Fitting a helical minibinder to an ABM domain-containing protein

How does a small binder hold on to a surface rich in polar and charged side chains? Such groups are already comfortable in water, so a partner that covers them has to offer well-placed hydrogen bonds, opposite charges or snug nonpolar packing in return. That is the problem posed by the largely helical site on this target, an ABM domain-containing protein from Pleosporomycetidae.

Target sequence: MAGAVHVIAFITAAPGKKDRILEVLVATAAKIKENEPDTLQYEFYWDEKNGQFVFIEKYKNSDAVTAHRGQPYYSEIKALAEAEQLLAAPIEARLIAPVGGFAR

Starting binder, 89 residues: MSPLMLEILRKDLKHAKRRLREIAREFEEWERKGDVAEGRRKARKAVFGVRVFIRELREEVAEAGDPELAGLLEEAEYVADEVEKFIAQ

The two are predicted to dock like this:
Amino acid sequence: MAGAVHVIAFITAAPGKKDRILEVLVATAAKIKENEPDTLQYEFYWDEKNGQFVFIEKYKNSDAVTAHRGQPYYSEIKALAEAEQLLAAPIEARLIAPVGGFAR
Amino acid sequence: MSPLMLEILRKDLKHAKRRLREIAREFEEWERKGDVAEGRRKARKAVFGVRVFIRELREEVAEAGDPELAGLLEEAEYVADEVEKFIAQ
Repeated sequence: MAGAVHVIAFITAAPGKKDRILEVLVATAAKIKENEPDTLQYEFYWDEKNGQFVFIEKYKNSDAVTAHRGQPYYSEIKALAEAEQLLAAPIEARLIAPVGGFAR
Repeated sequence: MSPLMLEILRKDLKHAKRRLREIAREFEEWERKGDVAEGRRKARKAVFGVRVFIRELREEVAEAGDPELAGLLEEAEYVADEVEKFIAQ
């Protein structure tokens, strides 16, 4: 898919905060699904060994990325995570390029 | 830093300024309705969220070393300062 933007991201949970973060993420994903038709994939997984949520994200193009990052709830979640001290490390996100494979 | 990431950062910084101006306009609407206290509370919360976003962008802009992005960052911070002054009156 030409022009698509792929992101892998990591949220490292502070001790004892996994379930609270998951609650926030589930609520946010519902808002993304409702409001962001050009966010094509937004899946997150728990990495037990490293204490991290891992995100696999796909956007139609760079405008979709900015639309996602510009949502009111995007900024609100950042503020909430800070206020509740949910994270053990800064959120890490990387642009990645597809080089092979498939999805159904 | 990739050209794609530079483009995203540029758009994010311009969006942050637009969002801040929108917050100021939303605050003015609350003032017109006579609900200044509630409008101020909502506007402060929204500006704080944009401030956290701008702080994260600052780190990426420093990594990029791009003068245009640095200038856009300064503009976004200036607009945030002005909006905070405006809603605090």

All structures and changes in binding described here are computed, with a model judging predicted interfaces, and none is measured. Each mutant is made from the best design so far, called the template, and compared with it. The first template is the starting binder, which the model cannot place on the target with confidence.

Q: What happens with F53W, in the binder's second helix?

A: The mutant comes out far ahead in the prediction and becomes the template. With Phe53 there is no reliable pose to inspect, whereas Trp53 lies against the target's Arg69, Tyr74 and Lys78. Its broad indole ring suits aromatic neighbours and the long carbon stems of basic residues, and plausibly gives the binder an anchor.

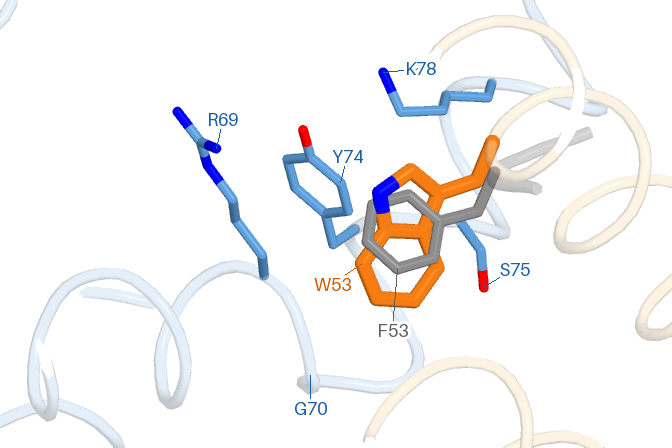
F53W near the target's Arg69, Tyr74 and Lys78, with the old side chain in gray, the new one in orange and target residues in blue. These views use one predicted model apiece and draw its polar contacts as dashes; the discussion ignores those that don't recur across predictions.

Q: How does H15F, in the first helix, fare?

A: It is predicted to be harmful, so His15 stays. Histidine rests against the target's Thr66, while phenylalanine only grazes Thr66 and Gly70. The smaller, more polar ring seems to sit better beside the threonine.

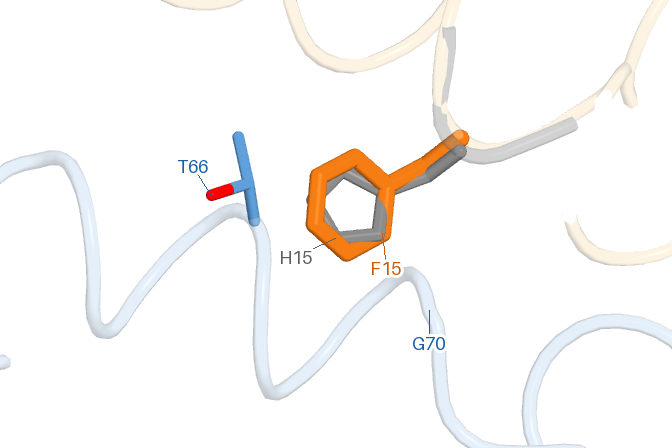
H15F with the target's Thr66 and Gly70.

Q: What does G49L do in the second helix?

A: This mutation is expected to enhance affinity greatly, and it joins Trp53 in the template. Gly49 hardly reaches the target's Ser75, Lys78 and Ala79. Leu49 packs against Pro72, Ser75 and Glu76, with a backbone hydrogen bond to Ser75. Leucine probably fills empty space, and it also favors a helix more than glycine does.

The pose adjusts as well. The binder's Lys11 and Asp12 gain contacts with the target's Asp63 and Thr66, respectively, while its Arg19, Phe48 and Val52 give up packing on Pro72, Glu82 and Lys78.

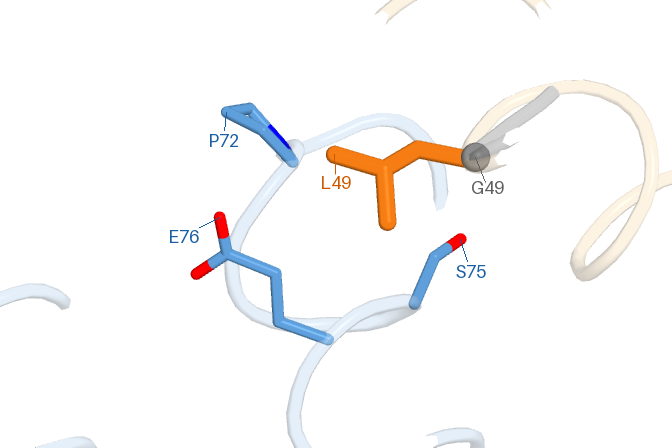
G49L with the target's Pro72, Ser75 and Glu76, the old binder laid onto the new pose.

Q: What comes of D12E, which lengthens an acidic side chain in the first helix?

A: It ranks far worse and is dropped. Asp12 forms a hydrogen bond to the target's Thr66 and a salt bridge with Arg69. Glu12 keeps the bridge and still touches Thr66, but the hydrogen bond is gone. The binder's Glu56 also loses its bonds to Arg69 and Tyr74. One extra methylene apparently upsets a closely fitted polar network.

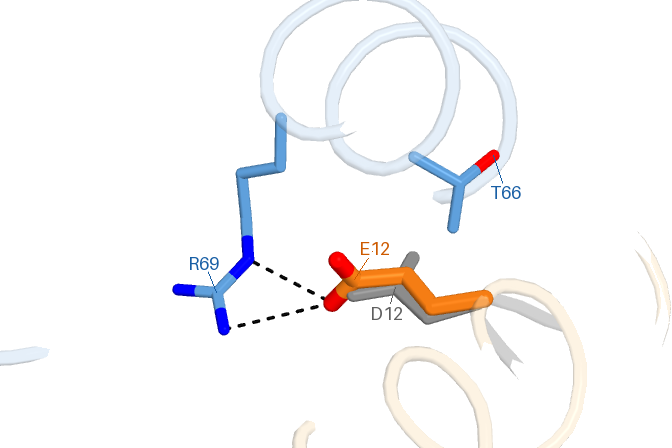
D12E with the target's Thr66 and Arg69.

Q: And L4A, near the start of the first helix?

A: The mutant comes out behind in the prediction. Leu4 covers Val5 and Leu95 on the target's strands, whereas Ala4 meets only the target's Met1. Alanine is presumably too short for this hydrophobic patch, and leucine is retained.

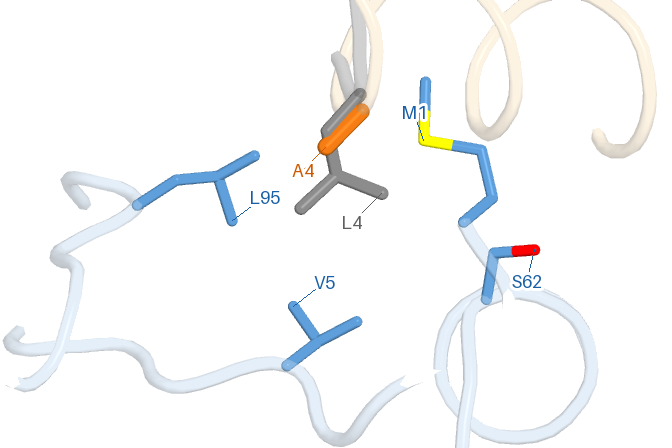
L4A with the target's Met1, Val5 and Leu95.

Q: How does position 12 respond to D12M?

A: The change is expected to reduce affinity sharply. Met12 lies against the target's Thr66 and Arg69 but supplies neither the hydrogen bond nor the salt bridge of Asp12, and the binder's Lys11 and His15 lose packing too. Both glutamate and methionine forfeit the bond to Thr66, which suggests that aspartate's short reach matters and that charge alone is insufficient.

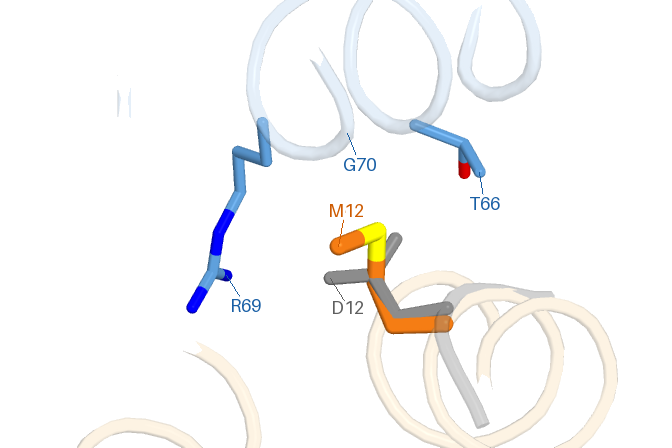
D12M with the target's Thr66 and Arg69.

Q: What follows from E56K, a charge reversal in the second helix?

A: It ranks worse than the template. Glu56 pairs with the target's Arg69 and Lys78 and hydrogen-bonds to Tyr74, while Lys56 merely brushes Lys78 and Ile91. Contacts shuffle along the binder's first helix, but the likely cause is a positive charge placed between basic target residues. Glutamate remains.

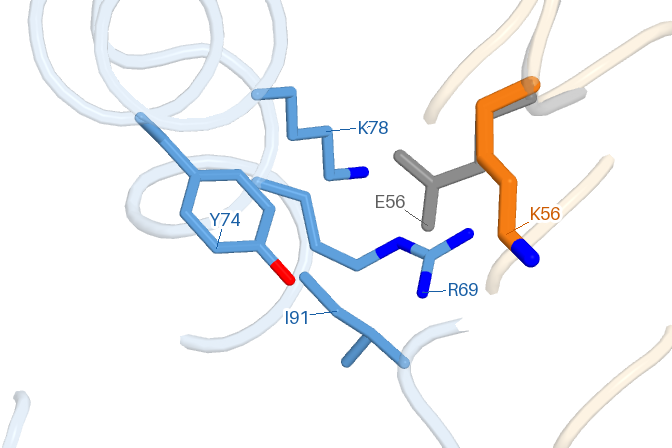
E56K with the target's Arg69, Tyr74 and Lys78.

Q: Where does W53Y, a swap between aromatic residues, leave the binder?

A: It is predicted to be harmful. In the current pose Trp53 rests on the target's Arg69 and Gly70, and Tyr53 does likewise. However, the binder's Glu56 loses its links to Arg69 and Tyr74, and a new salt bridge from its Lys45 to the target's Glu76 does not appear to compensate. The larger indole may hold this region in better register.

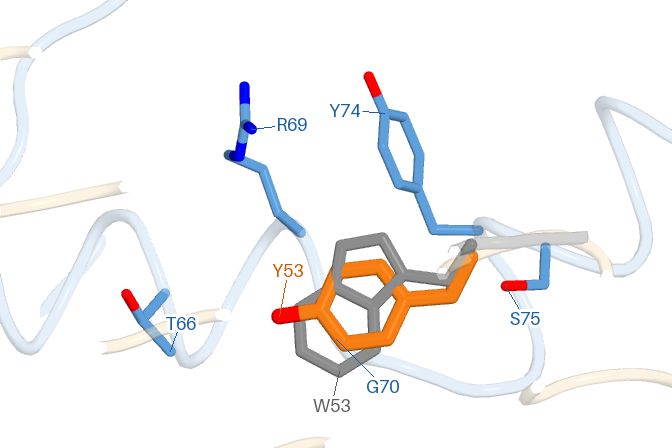
W53Y with the target's Arg69, Gly70 and Tyr74.

Q: What is the effect of V52I, in the second helix?

A: The mutation is predicted to be harmless, with no real gain, so the template keeps valine. Either branched side chain packs against the target's Ser75. The binder's Glu56 loses its bridge to Arg69 here too, a reminder that one missing contact need not decide an outcome.

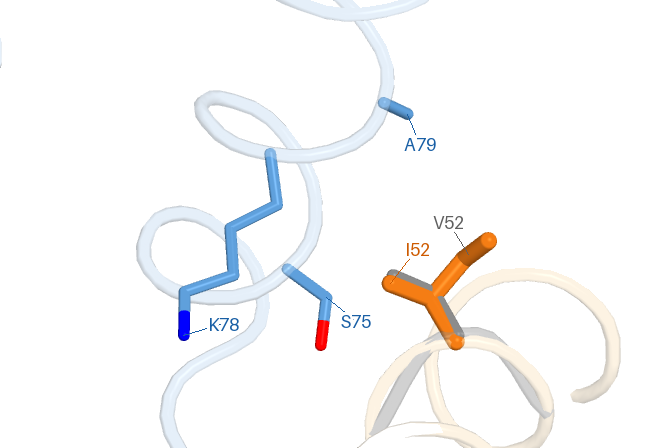
V52I with the target's Ser75, Lys78 and Ala79.

Q: How does L49W compare with the template?

A: It comes out behind in the prediction. Trp49 still covers the target's Ser75 and Glu76 and reaches Ala79, but it lacks leucine's contact with Pro72 and the backbone hydrogen bond to Ser75. Despite some new contacts elsewhere, the binder's Phe48 leaves Ala79 and its Arg55 parts from Glu82. The bulky ring probably nudges the helix out of place.

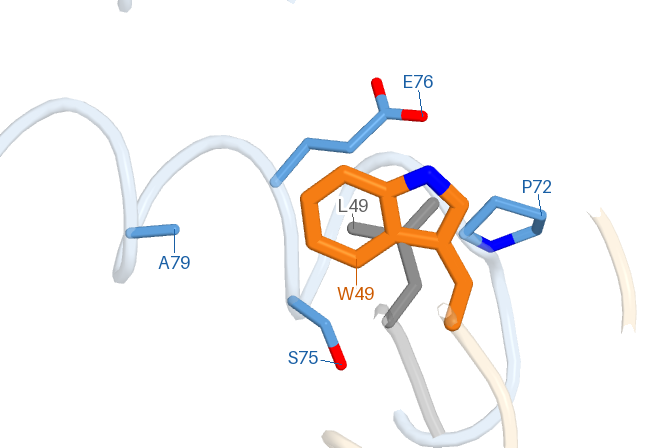
L49W with the target's Pro72, Ser75, Glu76 and Ala79.

Q: What about L49N at the same position?

A: This mutant ranks much worse. Asn49 keeps the backbone hydrogen bond to the target's Ser75 and adds a hydrogen bond to Glu76, yet it misses Pro72, and the binder's Glu56 detaches from Arg69 and Tyr74. Taken with glycine and tryptophan, this suggests that the spot prefers a medium-sized nonpolar group that can settle against the proline.

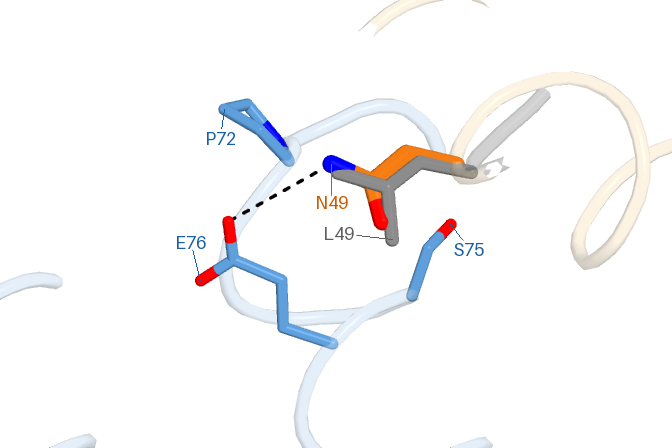
L49N with the target's Pro72, Ser75 and Glu76.

Q: What does I8R bring to the first helix?

A: A large drop in affinity is expected. Ile8 nestles among the target's Ser62, Val65 and Leu95. Arg8 keeps Val65 but lies against the target's Arg69, bringing like charges together, while the binder's Leu4 loses Val5 and its Glu7 loses Ser62. Repulsion and poorer hydrophobic packing probably both contribute, and isoleucine stays.

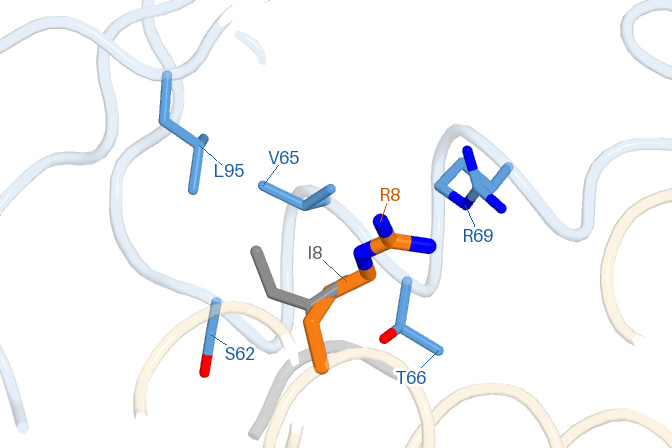
I8R with the target's Ser62, Val65, Arg69 and Leu95.

Q: How does the neighbouring mutation E7S turn out?

A: It ranks about level with the template and is not carried forward. Glu7 hydrogen-bonds to the target's Ser62, which the shorter Ser7 scarcely reaches. That bond seems to be worth little, perhaps because water can readily replace it.

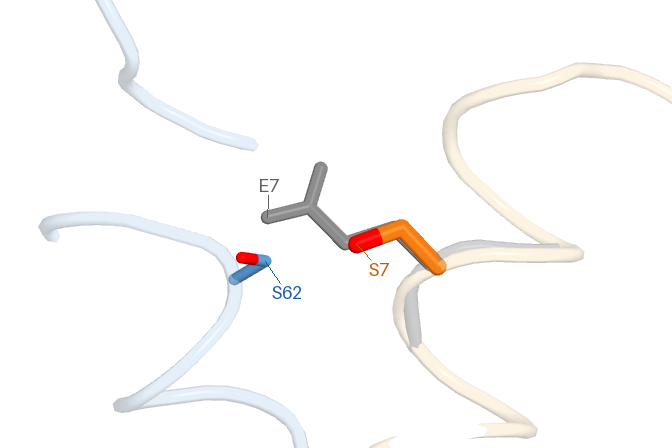
E7S with the target's Ser62.

Q: What results from W53E?

A: The mutant falls far behind in the prediction. Where Trp53 packs on the target's Arg69 and Gly70, Glu53 makes only glancing contact with them and with Ser75. It forms no salt bridge with the arginine, and the binder's Glu56 loses its own. Ring surface apparently counts for more here than opposite charge, in keeping with tyrosine's milder setback.

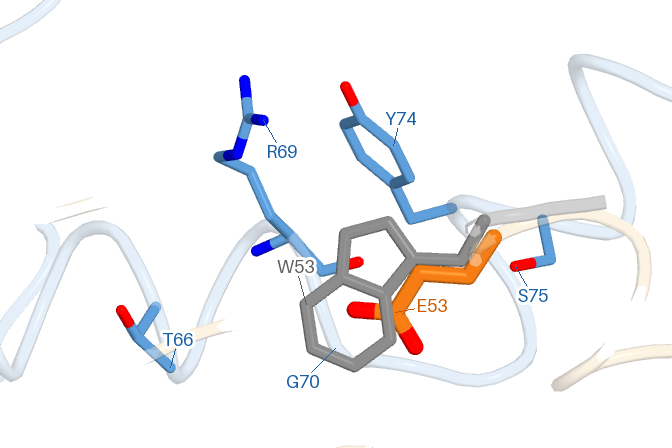
W53E with the target's Arg69, Gly70 and Ser75.

Q: What does the model make of V52A?

A: It is predicted to be very harmful. Val52 leans on the target's Ser75, but Ala52 has no lasting contact with the target. The binder's Phe48 also comes off Ala79, and its Glu56 loses the Arg69 bridge and the packing on Tyr74. Since isoleucine is tolerated, this position seems to need enough bulk to support the surrounding interface.

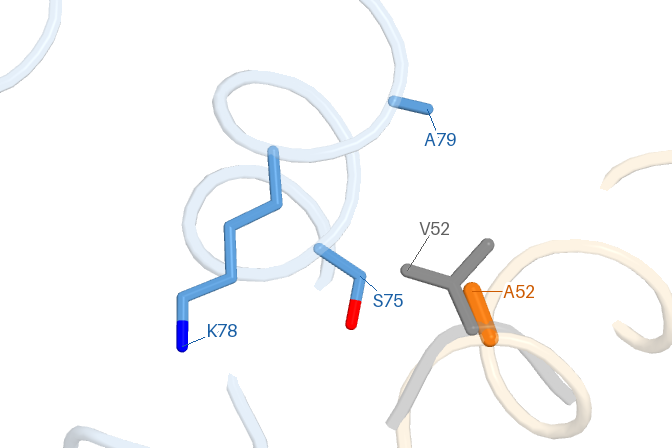
V52A with the target's Ser75, Lys78 and Ala79.

Q: Where does R55K, in the second helix, land?

A: Predicted affinity is essentially unchanged, and Arg55 is kept. Arginine forms a salt bridge with the target's Glu82, whereas Lys55 is only just in touch with it. This ion pair appears to contribute little, as is common for those exposed to water.

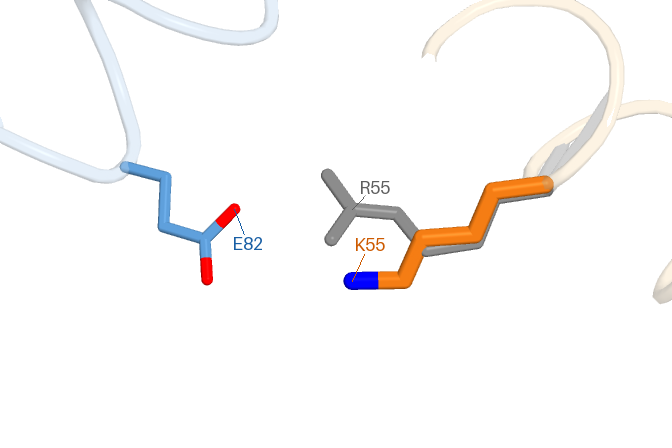
R55K with the target's Glu82.

Q: What happens with K11Q, in the first helix?

A: The mutant comes out about even in the prediction, leaving the template as it is. Lys11 has a salt bridge with the target's Asp63 and a hydrogen bond to Ser62. Gln11 gives up the charge but hydrogen-bonds to Ser62, Asp63 and Thr66, which looks like a fair exchange.

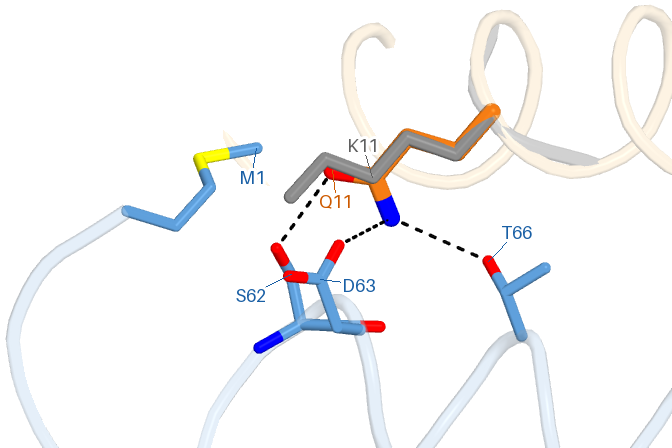
K11Q with the target's Ser62, Asp63 and Thr66.

The best design overall carries F53W and G49L. It ranks far better than the starting binder, and its interface is predicted with confidence.

Final binder: MSPLMLEILRKDLKHAKRRLREIAREFEEWERKGDVAEGRRKARKAVFLVRVWIRELREEVAEAGDPELAGLLEEAEYVADEVEKFIAQ

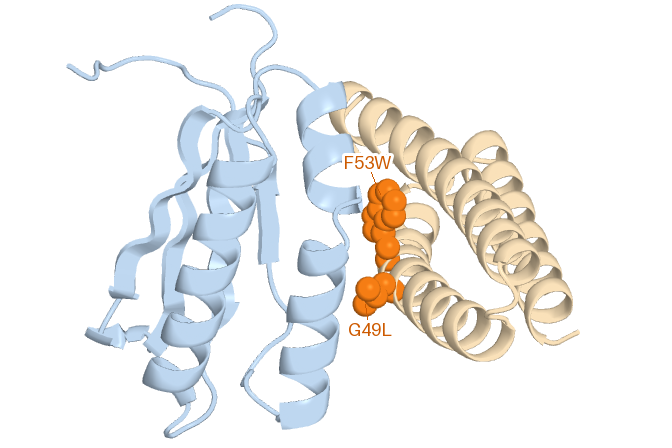
The whole final complex, with the target in pale blue, the binder in pale orange and side chains that differ from the start as orange spheres.

So what does this target want from a binder? On the second helix, the predictions favor a broad aromatic ring at position 53, best of all tryptophan, over the target's Arg69 and Gly70. They also favor leucine at 49 against Pro72, Ser75 and Glu76, valine or isoleucine at 52 against Ser75, and glutamate at 56 facing Arg69, Tyr74 and Lys78.

On the first helix, they favor the binder's hydrophobic Leu4 and Ile8 over the target's Val5, Val65 and Leu95, a short acidic Asp12 linking Thr66 and Arg69, and histidine over phenylalanine at 15. Binder positions 7, 11 and 55 accept the polar replacements tried.

The predictions argue against positive charges near the target's Arg69, longer side chains at binder position 12, alanine at 4 or 52, a smaller ring or an acid at 53, and a tiny, polar or oversized residue at 49.